# Substitutions in a nanobody against a DUF4177 protein

The target is a bacterial DUF4177 domain-containing protein: MRYKVVELSIVTDDNIEEVLNTWTPRGWTFESLHFAMGTGSKRPSMAFLFFVRSRDDTSEAGELLGEEGEL

The starting nanobody, numbered sequentially along its chain: QVQLQESGGGSVQAGGSLRLSCVASGSSISKYDVDWYRQAPGKQRELVAGISTGGKPDYGDFVKGRFTISRDNAKNTVYLQMDSLKPEDTAVYYCAAELPAIRYDEGGYWGHGTQVTVSS

The predicted pose of the binder on its target:
């Protein structure tokens, strides 16, 4: 399993959508989004999007599925 | 900081093979995840293969079994071996180097691309 983390310093719905649409066509699956809040802020100061790429290759999860469905 | 240069593209008949190279300079390729993408005219860029800093490969669904990615950190190079080529593989192939964590406005470091043309 490979992770990619994308940092947003300007957190908007448009920017989150753009990050999601940039990386998923490149084979990345969105896993989670985490916000960082500034002191006293009602809006996030940063966001971190986590993506995974788990197929595979030779990972254990892929190998188990391969045993059922293929070689 | 890292510069990438692809080579090994060209014209080949269907069923043939090509080996692409992505040579890094300015920094060690060992620090980066490296992916190969391709883009045909009028189509979206798509993942072909990737290889992690630890040497674990992954492949786009359409490529499984025909292409093999590898890295040689001593030569600062990542390779894409392409076998059983089809006309549908005709595209410009790009290598890209990315740190596992990046900022939103960073696309990574990209080569200029190398043309692969597969004729029937």
């Amino acid at each position: 399993m490979r992770y990619k983390v994308v940092e947003l310093s300007i957190v908007t719905d448009d920017n989150i959508e753009e990050v999601l649409n940039t990386w998923t066509p490149r084979g990345w699956t969105f896993e989670s989004l985490h916000f960082a809040m500034g002191t006293g802020s009602k809006r996030p100061s940063m966001a971190f999007l986590f993506f995974v790429r788990s197929r595979d290759d030779t990972s254990e999860a892929g190998e188990l599925l391969g045993e059922e469905g293929e070689l | 900081q890292v510069q990438l240069q692809e080579s090994g593209g060209g014209s080949v008949q269907a069923g043939g093979s090509l080996r692409l190279s992505c040579v890094a300079s300015g920094s060690s390729i060992s620090k980066y995840d490296v992916d190969w993408y391709r883009q045909a005219p009028g189509k979206q860029r798509e993942l072909v293969a990737g290889i992690s800093t630890g040497g674990k490969p992954d492949y786009g669904d359409f490529v499984k079994g025909r292409f093999t990615i590898s890295r040689d950190n001593a030569k600062n190079t990542v390779y894409l071996q392409m076998d059983s080529l089809k006309p549908e593989d005709t595209a410009v192939y790009y290598c890209a180097a990315e740190l596992p964590a990046i900022r939103y406005d960073e696309g990574g470091y990209w080569g200029h691309g190398t043309q692969v043309t597969v004729s029937s």

All structures and outcomes here are computed predictions, untested by experiment.

## D58V

Is the D58V mutant worse at binding the target than the starting nanobody?

Prediction: Yes, it is worse. Valine removes a negative charge from CDR2, but neither design docks reliably, so contacts cannot explain the loss. The starting design remains the template, the best so far, from which each mutant is made.

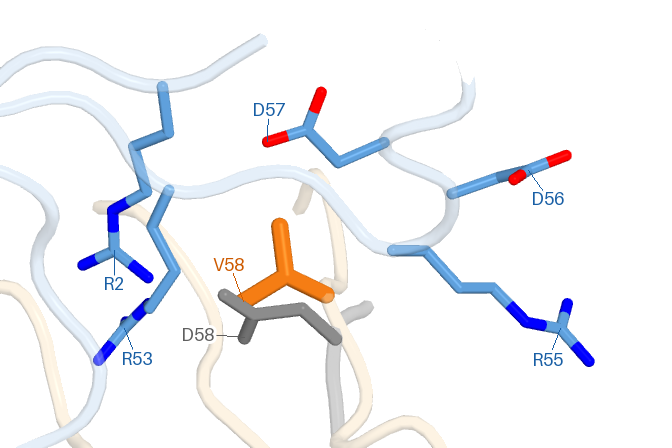
D58V near target R2, R53, R55, D56 and D57, with the old side chain gray, the new one orange and target residues blue. Dashes in these pictures mark polar contacts in a single prediction; the discussion ignores those that don't recur across predictions.

## D58S

Is binding to the target preserved in the D58S mutant?

Prediction: No, it's reduced, and the template stays. The binding mode is still uncertain, but since polar serine and nonpolar valine both lose ground, the aspartate's charge may matter.

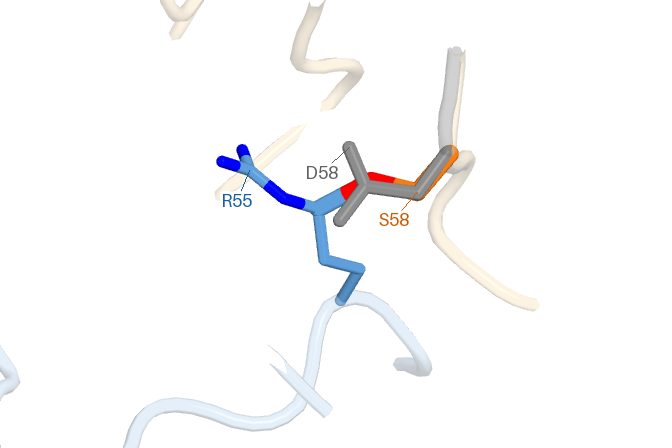
D58S near target R55, with the old binder laid onto the new pose.

## I51E

True or false: with I51E, the binder no longer binds the target as well as the template.

Prediction: False; it binds about as well. Trading a hydrophobic CDR2 side chain for an acid leaves the complex ill-defined, and the substitution is not kept.

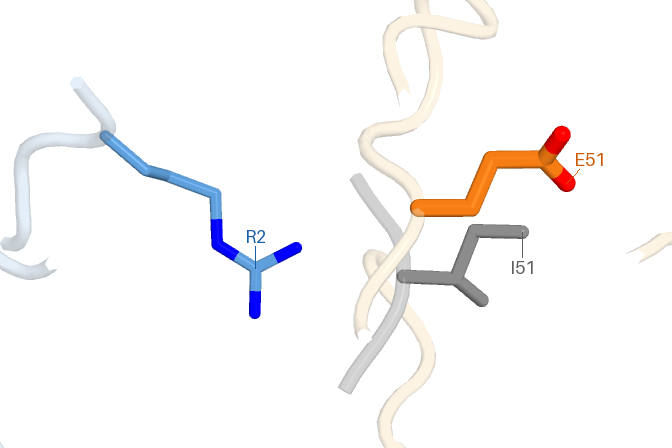
I51E near target R2.

## E98D + I102P

Suppose E98D + I102P were introduced into CDR3. What would happen to binding?

Prediction: It would likely improve, and this mutant becomes the template. The nanobody now settles into a defined position. Its D98 lies against target W23 and forms a salt bridge with target R26. Its P102 rests on target K4 and W23 and shares a backbone hydrogen bond with target E7. The shorter acid may place its charge better, and proline may stiffen the loop, but their contributions cannot be separated.

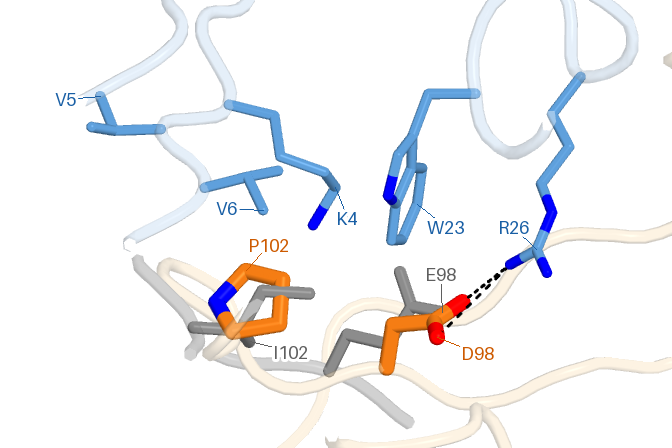
E98D + I102P with target K4, V5, V6, W23 and R26.

## D33Q + D58V + D98G

Does the D33Q + D58V + D98G mutant bind worse than the template?

Prediction: Yes, far worse, and it is discarded. In the template, D33 in CDR1 pairs with target R2 and K4, D58 with target R2 and R53, and D98 with target R26. The mutant has no dependable placement, plausibly because neutral side chains cannot complement this positively charged surface.

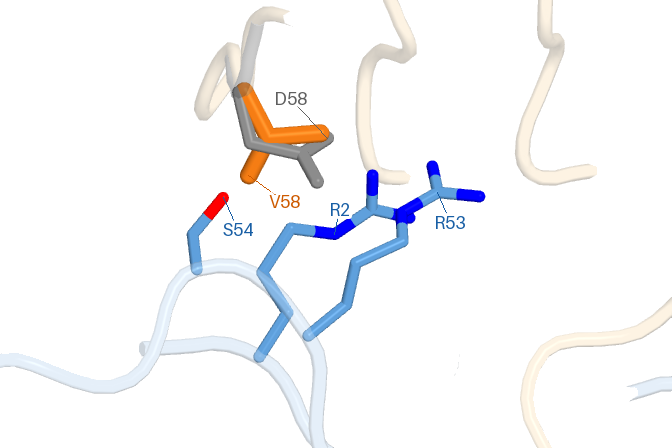
D58V with target R2, R53 and S54, the mutant laid onto the template's pose.

## I51V

Is binding preserved in the I51V mutant?

Prediction: Yes, essentially preserved. Isoleucine only grazes target R2, and the smaller valine does the same. Along with the earlier tolerance of glutamate, this suggests that position 51 contributes little. The template is unchanged.

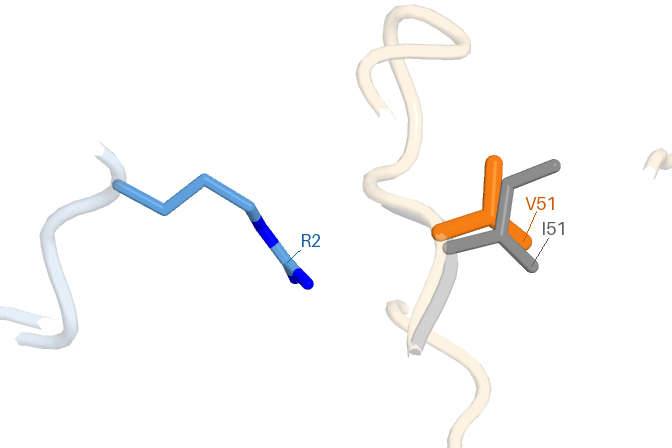
I51V beside target R2.

## D33S

True or false: with D33S, the binder no longer binds as well as the template.

Prediction: True, it binds less well, so D33 stays. The aspartate forms salt bridges with target R2 and K4, whereas the serine mutant cannot be placed with confidence. A short, neutral hydroxyl side chain is probably a poor partner for these basic residues.

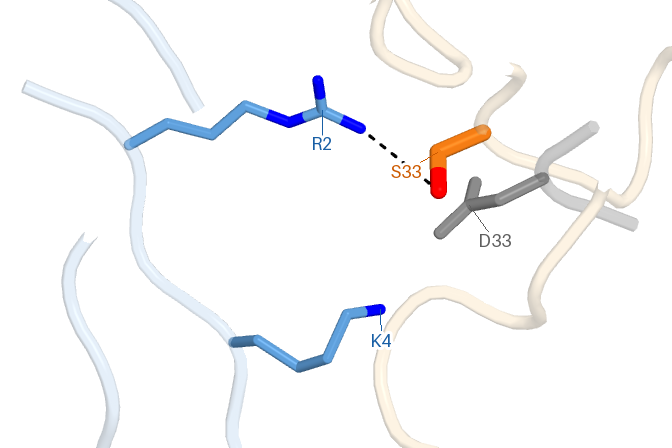
D33S with target R2 and K4.

## K56M + D58N + P102E

Suppose K56M + D58N + P102E were introduced. What would happen to binding?

Prediction: It would probably weaken greatly, and the template stands. Binder K56 lies along target R2 and hydrogen-bonds to the backbone of target M1, which a methionine side chain cannot do. Asparagine resembles D58 but lacks its charge, while glutamate replaces the proline ring that sits on target K4 and W23. Any of these could explain why the docking becomes uncertain.

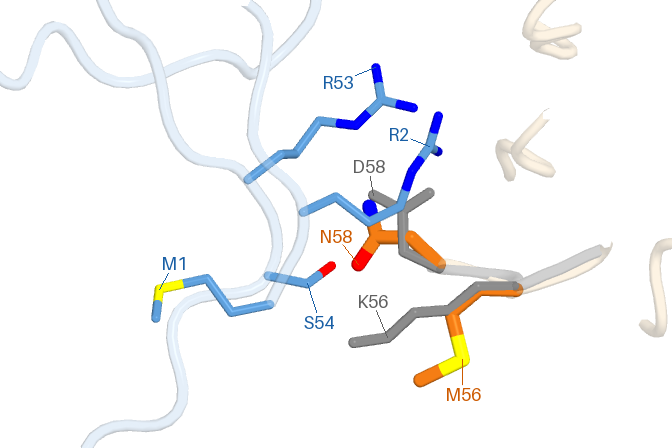
K56M + D58N with target M1, R2, R53 and S54, the mutant laid onto the template's pose.

## A101V + Y104P

Is the A101V + Y104P mutant worse at binding than the template?

Prediction: Yes, much worse, and it is dropped. Binder A101 only brushes target V5, but Y104 nestles against target L8, I10 and N15 and pairs its backbone with that of target E7. The mutant has no clear binding mode. Proline lacks both an aromatic ring and a backbone NH, which may matter, though valine could contribute too.

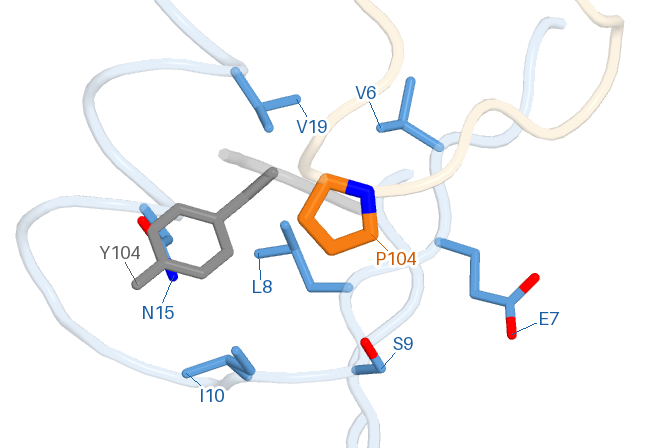
Y104P with target E7, L8, I10, N15 and their neighbors.

## R103N

Is binding preserved in the R103N mutant?

Prediction: No, it's sharply reduced, so R103 stays. This CDR3 arginine lies against target E7, and with asparagine the complex is no longer well defined. Its length and positive charge may suit the glutamate, although that contact alone hardly explains so large a loss.

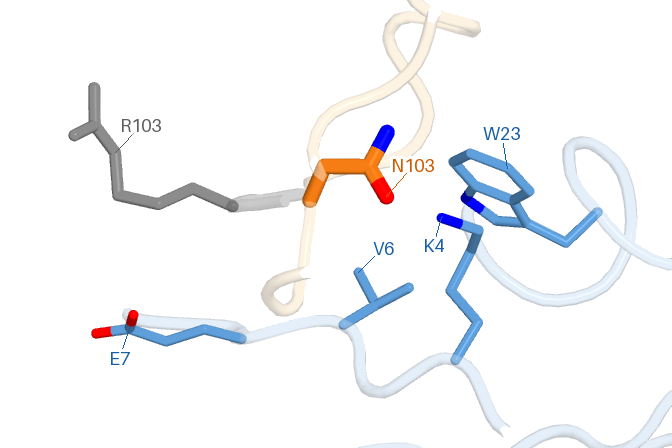
R103N with target K4, V6, E7 and W23, the mutant laid onto the template's pose.

## D58S + D98E + P100T

True or false: with D58S + D98E + P100T, the binder falls short of the template.

Prediction: True, it binds far less well and is set aside. Serine cannot reproduce D58's salt bridges with target R2 and R53. D98E restores the longer acid, and P100T loosens a stretch of backbone that hydrogen-bonds to target K4. No reliable arrangement remains, and the loss cannot be assigned to one substitution.

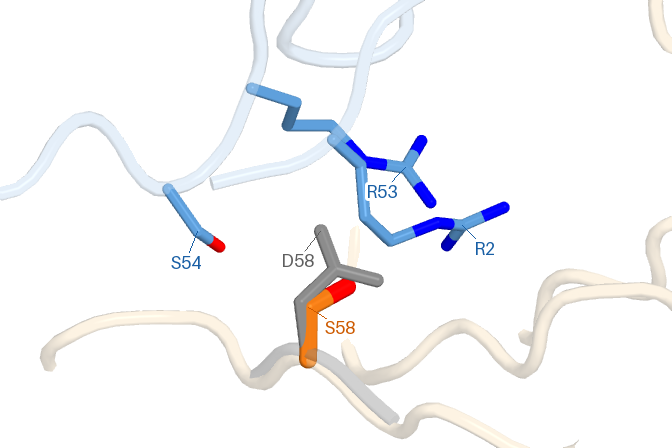
D58S with target R2, R53 and S54, the mutant laid onto the template's pose.

## D35A + Y104F

Suppose D35A + Y104F were introduced. What would happen to binding?

Prediction: It would probably weaken severely, so neither is kept. Alanine removes the CDR1 carboxylate that pairs with target R53, while phenylalanine retains Y104's ring without its hydroxyl. The mutant's position becomes uncertain. The lost salt bridge is a plausible cause, but the hydroxyl may matter as well.

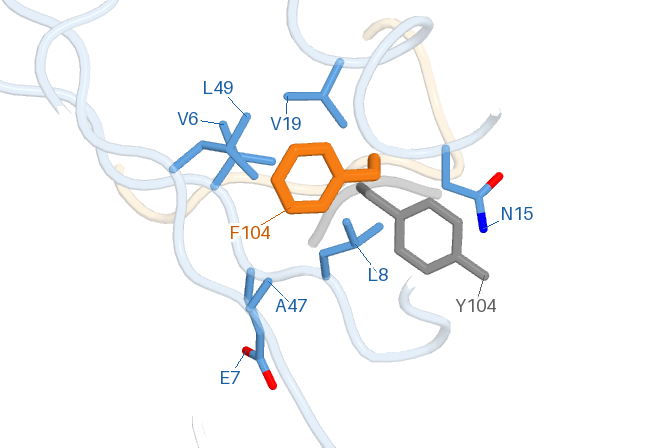
Y104F with target E7, L8, N15, V19 and their neighbors, the mutant laid onto the template's pose.

## G50E + D98H

Does the G50E + D98H mutant bind worse than the template?

Prediction: Yes, far worse, and the template holds. Binder G50 makes only glancing contact with target R2 and R53. Glutamate would match their charge but may not fit where glycine does, and histidine gives up D98's salt bridge with target R26. With no trustworthy structure for the mutant, both explanations remain open.

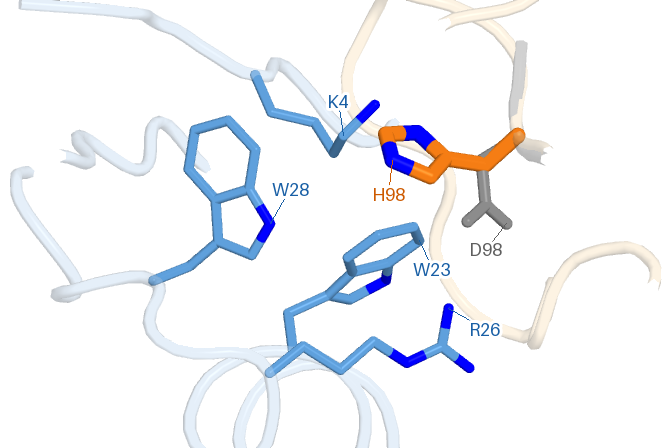
D98H with target K4, W23, R26 and W28, the mutant laid onto the template's pose.

## Y104P

Is binding preserved with Y104P alone?

Prediction: No, it's reduced, though less than when paired with A101V. Proline by itself is enough to unsettle the docking, perhaps by losing tyrosine's packing against target L8, I10 and N15 or disturbing the backbone pairing with target E7. Y104 stays.

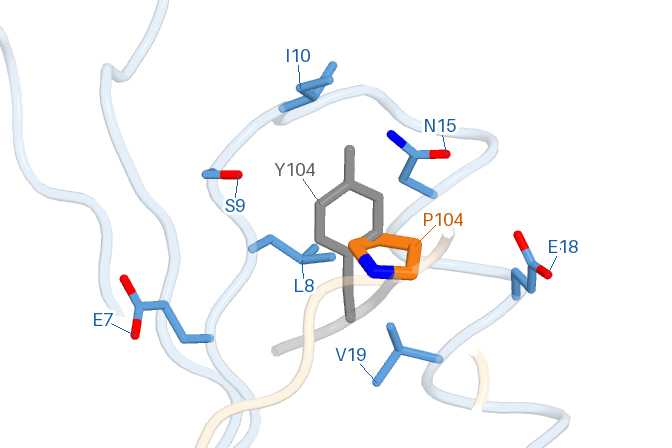
Y104P with target E7, L8, S9, I10, N15, E18 and V19.

## Y104I

True or false: with Y104I, the binder no longer binds as well as the template.

Prediction: True, it binds less well and is not kept. Isoleucine is hydrophobic and has an ordinary backbone NH, yet this mutant also lacks a settled position. The surface around target L8, I10 and N15 therefore seems to prefer tyrosine's broad ring, its hydroxyl, or both.

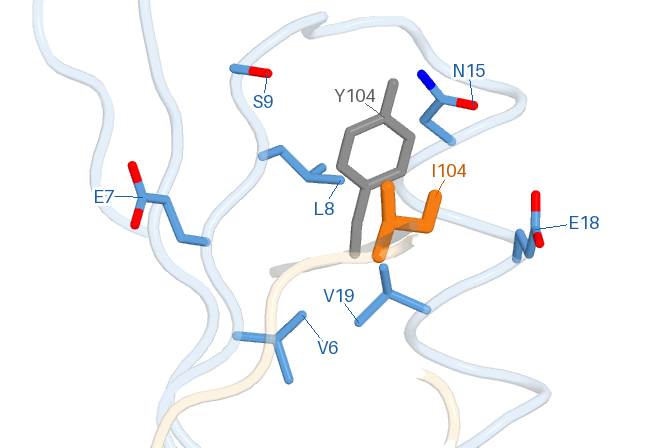
Y104I with target E7, L8, N15, V19 and their neighbors.

## D33T

Suppose D33T were introduced. What would happen to binding?

Prediction: It would probably weaken, leaving the template as it is. Like serine, threonine offers a hydroxyl in place of the charge that engages target R2 and K4, and the docking again becomes unreliable. Polarity alone appears insufficient here.

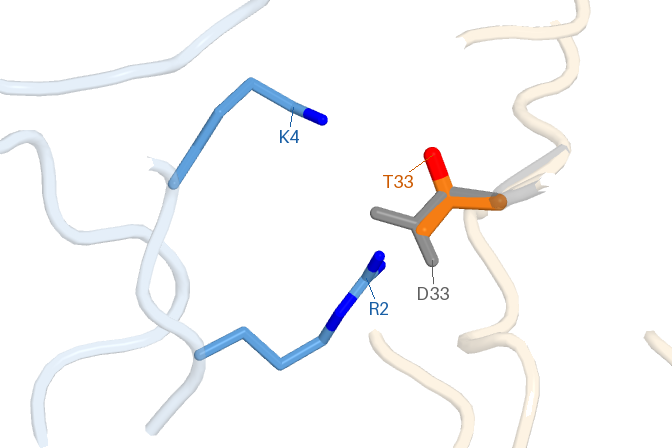
D33T with target R2 and K4, the mutant laid onto the template's pose.

## I51V + A101I + G107Y

Is the I51V + A101I + G107Y mutant worse at binding than the template?

Prediction: No, it is far better and becomes the new template. Binder I101 packs against target V5, which alanine scarcely reaches. Where G107 has no lasting contact, Y107 lies against target E18 and T22, hydrogen-bonds to that glutamate, and makes a backbone hydrogen bond to target R26. Binder V51 still only grazes target R2. Since I51V alone changes little, the gain probably comes from one or both of the larger CDR3 side chains covering more of the target.

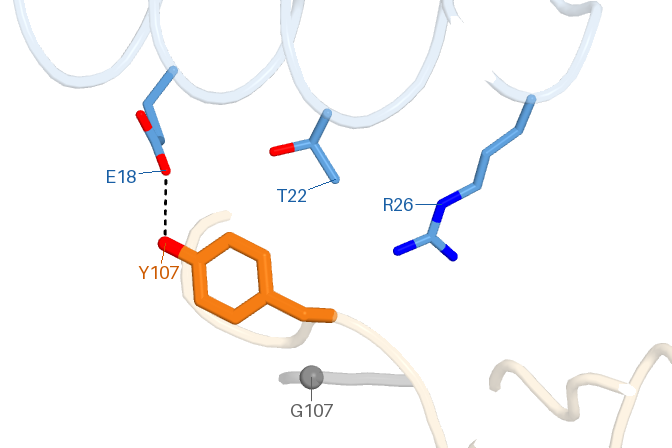
G107Y with target E18, T22 and R26.

## L99K

Is binding preserved in the L99K mutant?

Prediction: Preserved and improved, so L99K joins the template. Leucine and lysine make the same backbone hydrogen bond to target K4, so the contacts do not explain the gain.

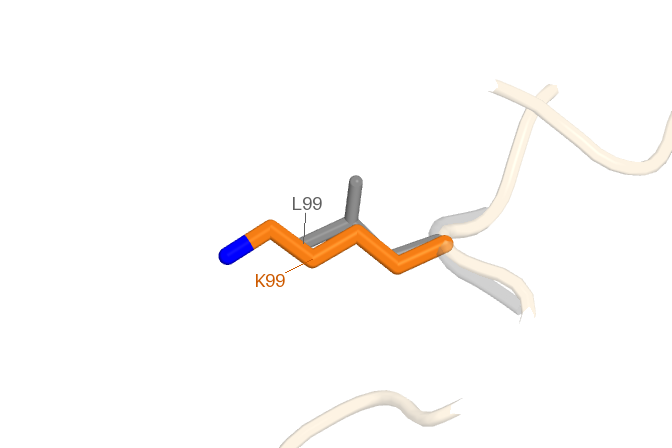
L99K, with no target residue close enough to be drawn.

## D33H + Y104S + Y107E

True or false: with D33H + Y104S + Y107E, the binder no longer matches the template.

Prediction: True, it binds far less well and is discarded. Histidine removes the acid facing target R2 and K4, serine removes the ring at position 104, and glutamate replaces Y107 with a charge that target E18 may repel. Each could contribute to the loss of a defined complex.

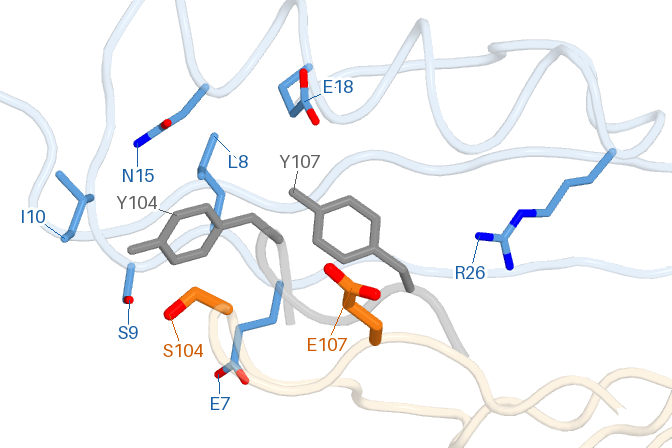
Y104S + Y107E with target E7, L8, I10, N15, E18 and R26, the mutant laid onto the template's pose.

## What this target wants from a binder

The best design carries I51V + E98D + L99K + A101I + I102P + G107Y: QVQLQESGGGSVQAGGSLRLSCVASGSSISKYDVDWYRQAPGKQRELVAGVSTGGKPDYGDFVKGRFTISRDNAKNTVYLQMDSLKPEDTAVYYCAADKPIPRYDEYGYWGHGTQVTVSS

It is predicted to bind far better than the starting nanobody, with moderate confidence in the modelled interface.

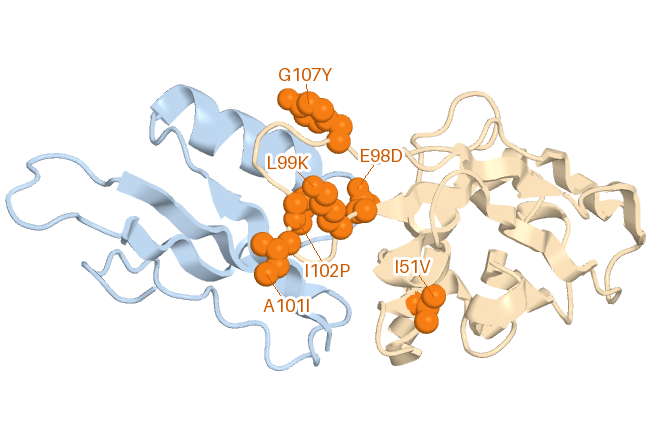
The final complex, with the target pale blue, the binder pale orange and side chains that differ from the start as orange spheres.

The predictions favor aspartates facing the target's basic residues: binder D33 against target R2 and K4, D35 against target R53, D58 against target R2 and R53, and D98 against target R26. Single substitutions support D33 and D58 most directly. Binder K56 adds contact with target M1 and R2, while framework Y37 and L47 rest on target R26 and R53, respectively.

They also favor a CDR3 that combines backbone hydrogen bonds to target K4 and E7 with close packing. That means a sizeable hydrophobic residue at 101 for target V5, proline at 102 for target K4 and W23, arginine at 103 for target E7, and tyrosines at 104 and 107 reaching the target's helix. Lysine is preferred to leucine at 99 for unclear reasons, and position 51 tolerates both replacements tried.

The changes to avoid, by these predictions, are neutralizing the interface aspartates, even with polar side chains, and trading binder R103 or Y104 for smaller residues.